What does it take to hold a surface that is greasy, acidic and basic within a few steps? The target here is the Spo0A C-terminal domain-containing protein from Bacillota, and the chosen site is mostly helical: acids sit near exposed aromatic and aliphatic side chains, with basic residues close by. A binder has to match each patch with the right partner while keeping like charges apart. The binder is a nanobody, a single antibody domain that makes contact largely through three loops, CDR1 to CDR3. All structures and outcomes below are computed, with a model scoring each interface; nothing has been measured. Residues are numbered sequentially along each chain, not by an antibody scheme.

Target sequence: MNTVESLPFSLGIRTNYKGYYYLVDALTLIMEDENRLLSIGTELFPAIALKYQTDVRCIERNIRTVIKVCWESTACQKLQSISPYPLESPPTVGEFLDILFWHLVREKGTKKQKKRASGVKI

Starting binder sequence: QVQLVESGGGVVQPGRSLRLSCAASGSLSGLYRMGWYRQAPGKQRELVASILIIGGYTNYADSVKGRFTISRDNSKNTMYLQMNSLKPEDTAVYYCYAWFKIGYDSDYFNATAYWGQGTQVTVSS

Predicted complex (target, then binder):
Amino acid sequence: MNTVESLPFSLGIRTNYKGYYYLVDALTLIMEDENRLLSIGTELFPAIALKYQTDVRCIERNIRTVIKVCWESTACQKLQSISPYPLESPPTVGEFLDILFWHLVREKGTKKQKKRASGVKI
Amino acid sequence: QVQLVESGGGVVQPGRSLRLSCAASGSLSGLYRMGWYRQAPGKQRELVASILIIGGYTNYADSVKGRFTISRDNSKNTMYLQMNSLKPEDTAVYYCYAWFKIGYDSDYFNATAYWGQGTQVTVSS
Repeated sequence: MNTVESLPFSLGIRTNYKGYYYLVDALTLIMEDENRLLSIGTELFPAIALKYQTDVRCIERNIRTVIKVCWESTACQKLQSISPYPLESPPTVGEFLDILFWHLVREKGTKKQKKRASGVKI
Repeated sequence: QVQLVESGGGVVQPGRSLRLSCAASGSLSGLYRMGWYRQAPGKQRELVASILIIGGYTNYADSVKGRFTISRDNSKNTMYLQMNSLKPEDTAVYYCYAWFKIGYDSDYFNATAYWGQGTQVTVSS
């Protein structure tokens, strides 16, 4: 399981939520091109909605549900700790995706350093 | 209302260095993120590097990580891309971009992007 697939679990978001799958797909696409954060409603979510044969409103609703789940649980502490900026209220869909994006970027850098160090040993 | 001016492009030999600059001017309230994309002939535009204004977090394409460094001088509203160990594959037009956060009530990332005109970098013998 890659970091994108595992991050939502650490935030209390499980595979019984449709929002889990939508979130993983959204983060995967944003990791390919961070500018997709500027076109969530016009490009990012429509692409995901097409994949799941649903509409953008459904994608939004299910992601908002998992944000609320995270915010109202003990996993909120994890979300606060990974955010590059303080959160005084539940993040918007865009803010949530952005927060998780930067955490994934940081984790990717750390994971690459660990692999390089491990690979030196014969 | 926002202008981004790139400079520092040119023609260099493989293994050499260049430093790109992006000066931002105009109404800079709400500046959130800056970065560099590049586009080579016949290829899709790709992210090179980005920097989050609050916190200074950086993101790099795998192809440039360890060779390129993005940095920012807040006092001059200028972003830099230090490009070391240049390769022929780095040949492209390099575009500066900046994101400005506009609103507070959107479920989406309510932001506008501005792009520079681009600066050519050519790495060849």

In the starting model, binder R33 forms salt bridges with target E34 and D98. Binder W99 lies along target E34, N35, L37 and L38, while binder Y108 covers target I40, G41, F45 and E60. Binder L52, Y57 and N59 gather around target W102. This design is the first current lead.

What happens when Y97Q replaces a CDR3 aromatic ring with a shorter, uncharged amide?

Prediction: the mutant is superior by the score and becomes the current lead. Y97 hydrogen-bonds to target E34; Q97 does so to target N35 instead. Binder F109 also gains packing on target L37, while Y32 loses packing on target Y85 and Y37 loses a hydrogen bond to target D33. One inference is that a neutral polar side chain suits N35 well.

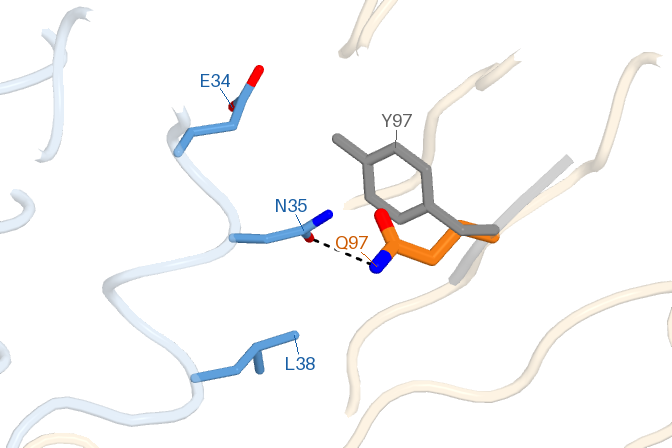
Y97Q beside target E34, N35 and L38, with the old side chain gray, the new one orange and the target's residues blue. The close-ups each come from a single predicted structure, whose polar contacts are dashed; some don't hold up in repeat predictions, and the text doesn't count them.

Can the binder take L52M+I54W+Y108G, two edits in CDR2 and one that strips a CDR3 tyrosine to glycine?

Prediction: it is far inferior by the score, so the lead stays. M52 keeps the packing of L52 on target P84 and W102, and W54 finds no lasting contact. G108 gives up everything Y108 offers: packing on target I40, G41, F45, E60 and V93, and a hydrogen bond to E60. Losing that large ring probably hurts, though the three edits are not separated.

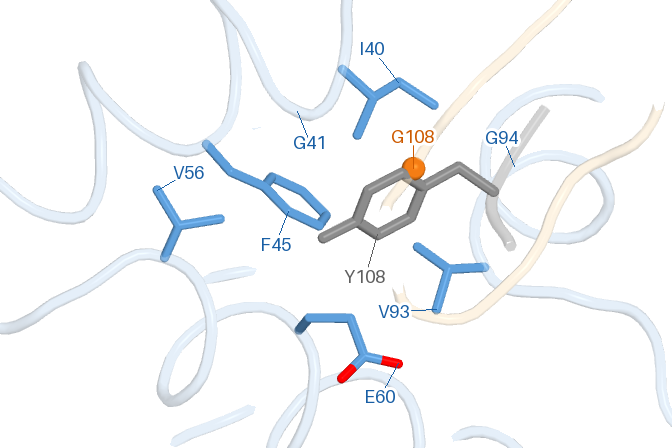
Y108G beside target I40, G41, F45, V56, E60, V93 and G94.

Does F109N, a polar amide in place of a CDR3 phenylalanine, serve as well?

Prediction: this mutant is inferior by the score and is not kept. F109 packs on target L37, G94 and D98, whereas N109 only grazes target G41. Binder Y57 also loses its hydrogen bond to target R106. The likely reason is that a small polar group cannot replace the ring's greasy surface.

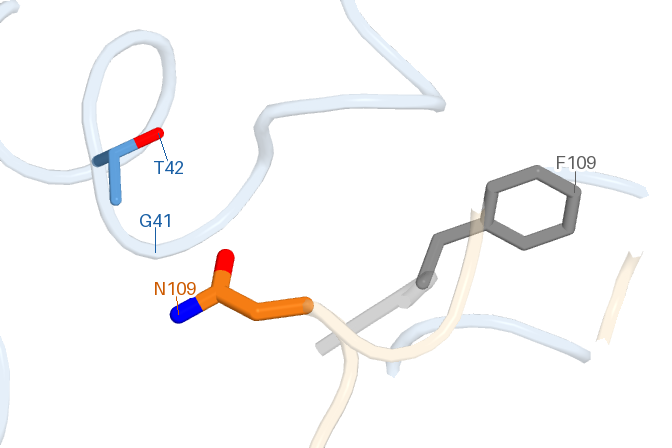
F109N beside target G41 and T42, with the old binder laid onto the new pose.

How does R33K+L52F+N59H fare, with one edit in CDR1 and two in CDR2?

Prediction: far inferior by the score; the lead is unchanged. Before the edits, R33 pairs with target E34 and D98, L52 packs on target P84 and W102, and N59 hydrogen-bonds to E34 while packing on W102 and V105. Afterward the model is too unsure of the complex for new contacts to be read. K33 keeps the positive charge, so loss of charge is not the explanation, and no single edit can be blamed.

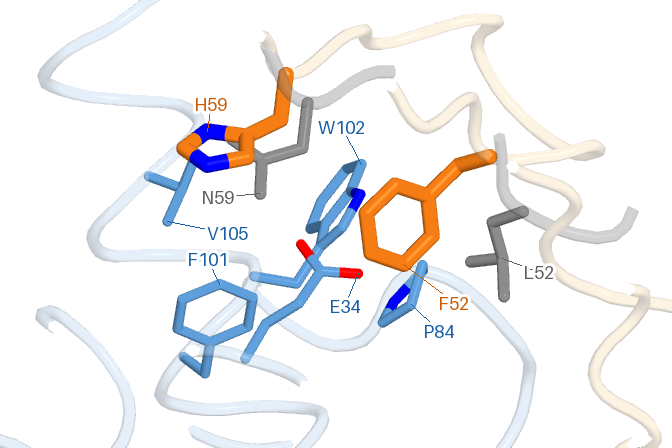
N59H and L52F beside target E34, P84, F101, W102 and V105.

And D107Y, which trades a CDR3 acid for a neutral aromatic ring?

Prediction: the score calls it superior, and it is carried forward as the current lead. In the preceding lead, D107 makes only slight contact with target R64; Y107 packs on both R64 and E60. The gain plausibly comes from added surface and from removing a negative charge near acidic E60.

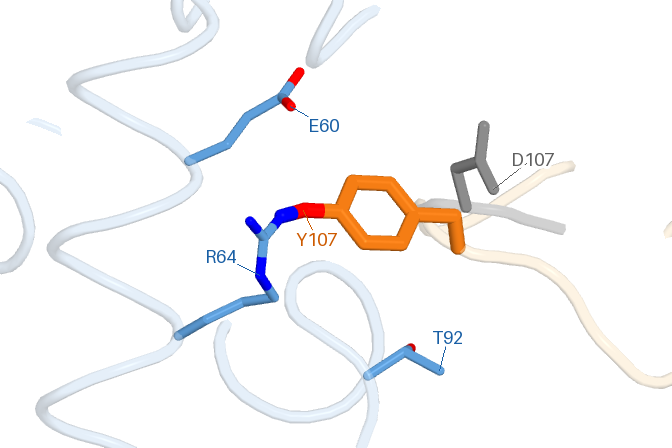
D107Y beside target E60, R64 and T92.

What does S50H do, putting a larger ring in place of a small CDR2 hydroxyl?

Prediction: by the score this mutant is far inferior, and the lead holds. Yet H50 keeps the hydrogen bond to target E34 and adds packing on E34, F101 and W102. Nearby, binder Y57 loses its hydrogen bond to target R106, and N59 loses its own to E34. These contacts do not clearly explain so large a drop.

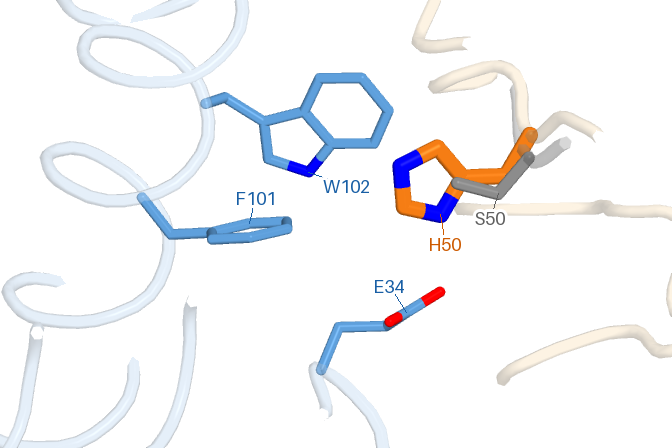
S50H beside target E34, F101 and W102.

Would Y32D+R33L+W99Y work, changing two CDR1 residues and a CDR3 tryptophan?

Prediction: far inferior by the score, and set aside. In the lead, Y32 packs on and hydrogen-bonds to target D98, R33 forms a salt bridge with target E34, and W99 covers target E34, N35, L37 and L38. The mutant's pose is too uncertain to show what replaces them. An acid at 32 and a neutral residue at 33 both look poorly matched to target acids, but the edits' effects remain joined.

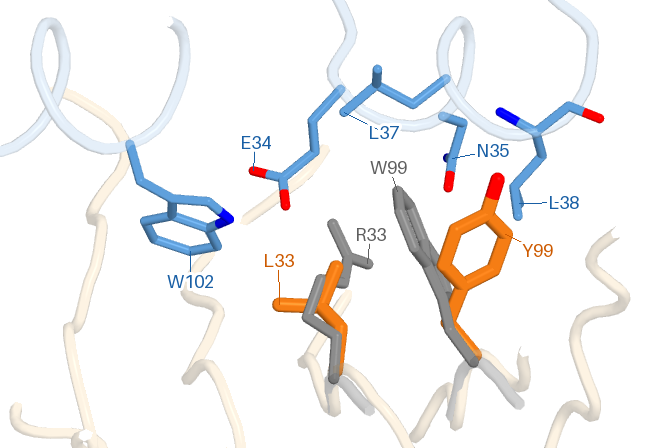
W99Y and R33L beside target E34, N35, L37, L38 and W102, with the mutant laid onto the earlier pose.

What if G55D gives CDR2 a negative charge?

Prediction: the mutant is inferior by the score, so the lead remains. G55 has no lasting target contact, while D55 forms a salt bridge with target R106, and binder I54 now packs on target P84 and Y85. In exchange, Y57 loses packing on P84 and its hydrogen bond to R106, and Y107 loses packing on E60. Perhaps the new charge pair does not repay those losses.

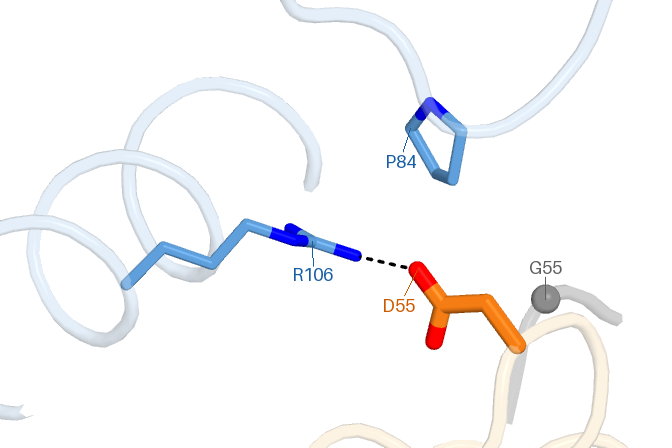
G55D beside target P84 and R106.

Is there room for N59W, a bulky ring in place of a CDR2 amide?

Prediction: it ranks far inferior by the score and is dropped. N59 hydrogen-bonds to target E34 and packs on W102 and V105; the model gives no trustworthy placement for W59. The much larger side chain may simply not fit there.

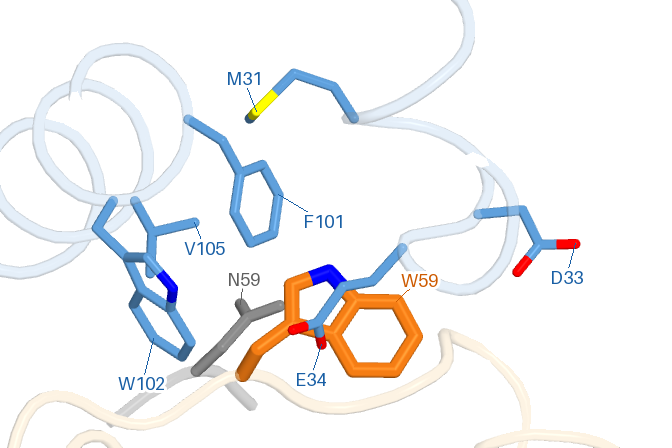
N59W beside target M31, D33, E34, F101, W102 and V105.

How about S50R+S106D+A111E, which adds one basic residue in CDR2 and two acids in CDR3?

Prediction: the result is far inferior by the score, with no change of lead. S50 starts with a hydrogen bond to target E34, while S106 and A111 make only marginal contact with target T92 and L38. The new pose is unreliable, so the contacts offer no explanation and the edits cannot be ranked against one another.

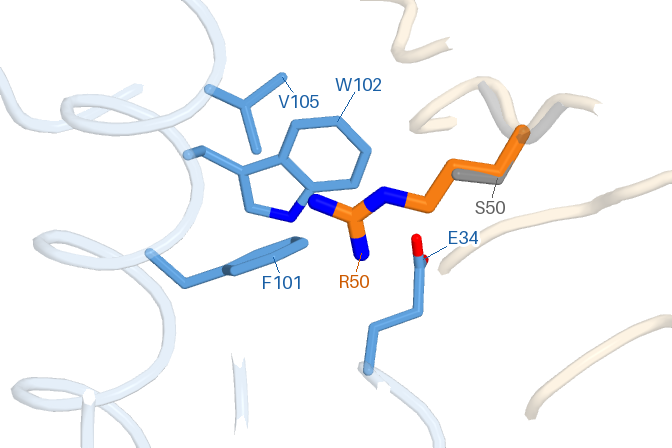
S50R beside target E34, F101, W102 and V105, with the mutant laid onto the earlier pose.

Does N59G+Q97D+S106A, a trimmed CDR2 and an altered CDR3, hold on?

Prediction: no; it is far inferior by the score and is not adopted. N59 bonds to target E34 and packs on W102 and V105, Q97 bonds to target N35, and S106 only brushes T92. No dependable contacts can be read for the mutant. G59 has no side chain to replace N59's contacts, a plausible loss, though the other edits may contribute.

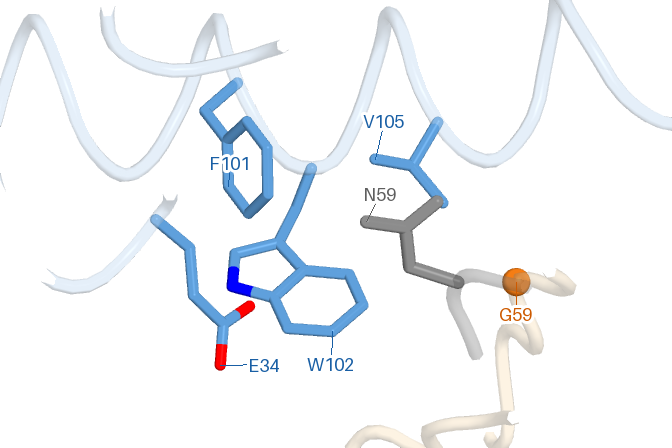
N59G beside target E34, F101, W102 and V105.

Two of these edits have appeared alone: what does Y32N+S50H+G55D do as a set?

Prediction: the mutant is superior by the score and becomes the current lead. N32 loses the contacts of Y32 with target D98. H50 keeps its bond to target E34 and packs on F101 and W102, D55 pairs with R106, I54 packs on P84 and Y85, and Y37 gains a hydrogen bond to E34. Y57 and N59 still lose the contacts they lose in the single mutants. S50H and G55D each score worse alone, so the benefit belongs to the combination; the contacts do not show why.

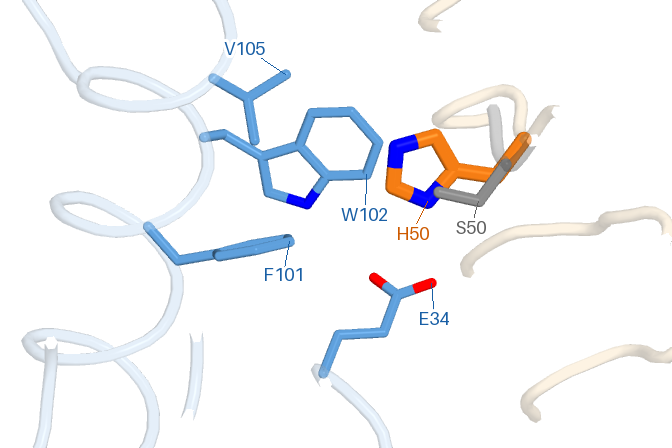
S50H beside target E34, F101, W102 and V105.

Can R33M, long but uncharged, stand in for the CDR1 arginine?

Prediction: it is far inferior by the score, and the lead stays put. R33 makes salt bridges with target E34 and D98 and packs on W102, while M33 has no reliable pose. Methionine cannot supply the positive charge those acids attract, which is the likeliest reason.

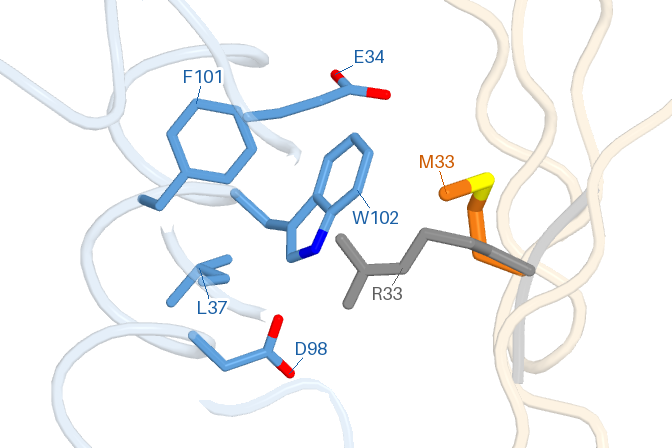
R33M beside target E34, L37, D98, F101 and W102.

What follows from H50S+Q97Y+Y107D, which returns three positions to their starting residues?

Prediction: this mutant is far inferior by the score and goes no further. S50 keeps the bond to target E34 but loses packing on F101 and W102. Y97 bonds to E34 instead of N35. D107 regains a salt bridge with target R64 and a backbone-to-backbone hydrogen bond with V93, but its negative charge lies close to E60. That repulsion may contribute, though the three reversals are not separated.

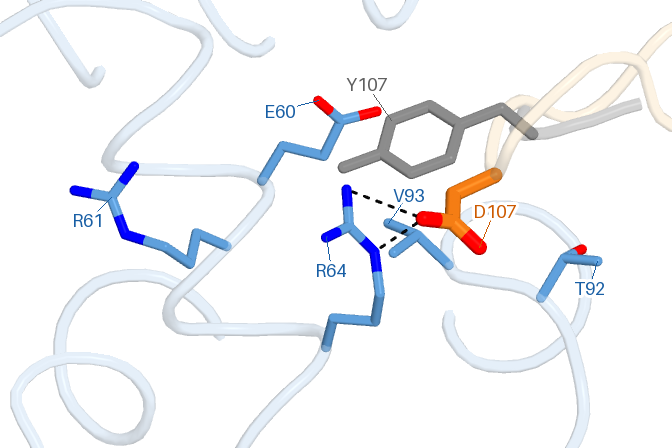
Y107D beside target E60, R61, R64, T92 and V93.

Is Y57K, a flexible positive chain in place of a CDR2 ring, tolerated?

Prediction: the score puts it far inferior; the lead is kept. Y57 packs on target W102 and R106, and K57 has no clear pose. Placing one positive charge near another, R106, is a probable fault.

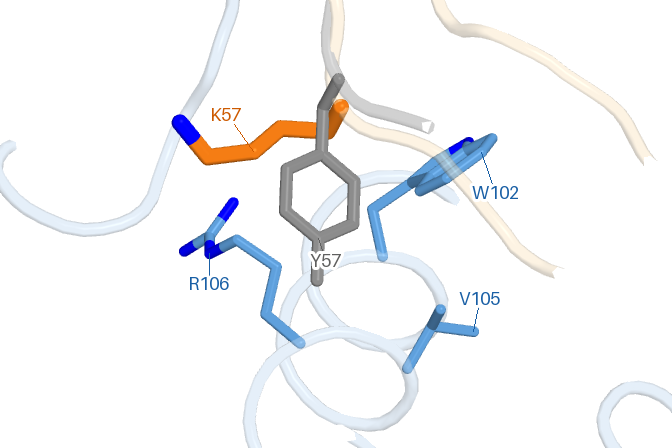
Y57K beside target W102, V105 and R106.

And Y57V, a small, neutral, greasy residue at the same place?

Prediction: inferior by the score, so the lead survives. V57 still packs on target W102 and R106, but binder Y37 loses its hydrogen bond to E34, and binder K65 comes near target K108, a like charge. Valine probably covers less surface than the tyrosine ring.

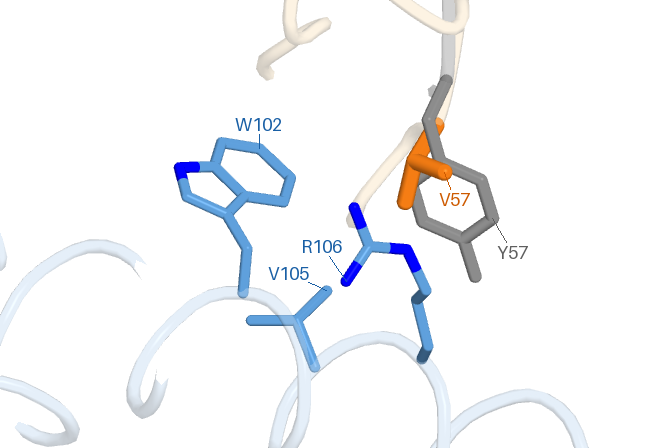
Y57V beside target W102, V105 and R106.

The overall best is therefore the mutant made with Y32N+S50H+G55D, which also carries Y97Q and D107Y. It is far superior to the starting design by the score, and its modelled interface is confident.

Final binder sequence: QVQLVESGGGVVQPGRSLRLSCAASGSLSGLNRMGWYRQAPGKQRELVAHILIIDGYTNYADSVKGRFTISRDNSKNTMYLQMNSLKPEDTAVYYCQAWFKIGYDSYYFNATAYWGQGTQVTVSS

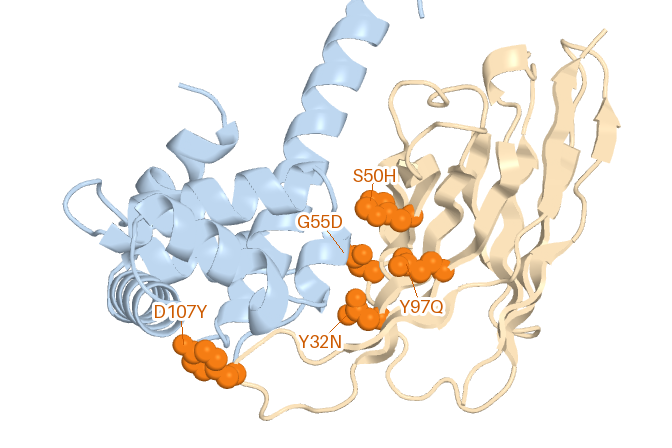
The whole final complex, with the target pale blue, the binder pale orange and the side chains that differ from the start shown as orange spheres.

What do the predictions favor against this target? At binder position 33 they favor arginine, facing target E34 and D98; the neutral M33 fails alone, and K33 and L33 fail only in company. Around target W102, they favor a tyrosine at 57 and an asparagine at 59, and W59 is a poor choice. L52 also packs there, though its replacements were never tested alone.

In CDR3, they favor broad greasy or aromatic side chains: F109 by a direct test, W99 and Y108 more tentatively. Y107 suits the spot between target E60 and R64 better than an acid, and Q97 suits N35 better than the original tyrosine.

H50 and D55 need more care. They are favored together with N32, not singly, so they are best treated as a set. The things to avoid are a positive charge at 57 beside R106, the loss of the charge at 33, and a small polar residue at 109. A new contact, even a salt bridge, does not guarantee a better predicted interface when its neighbors shift.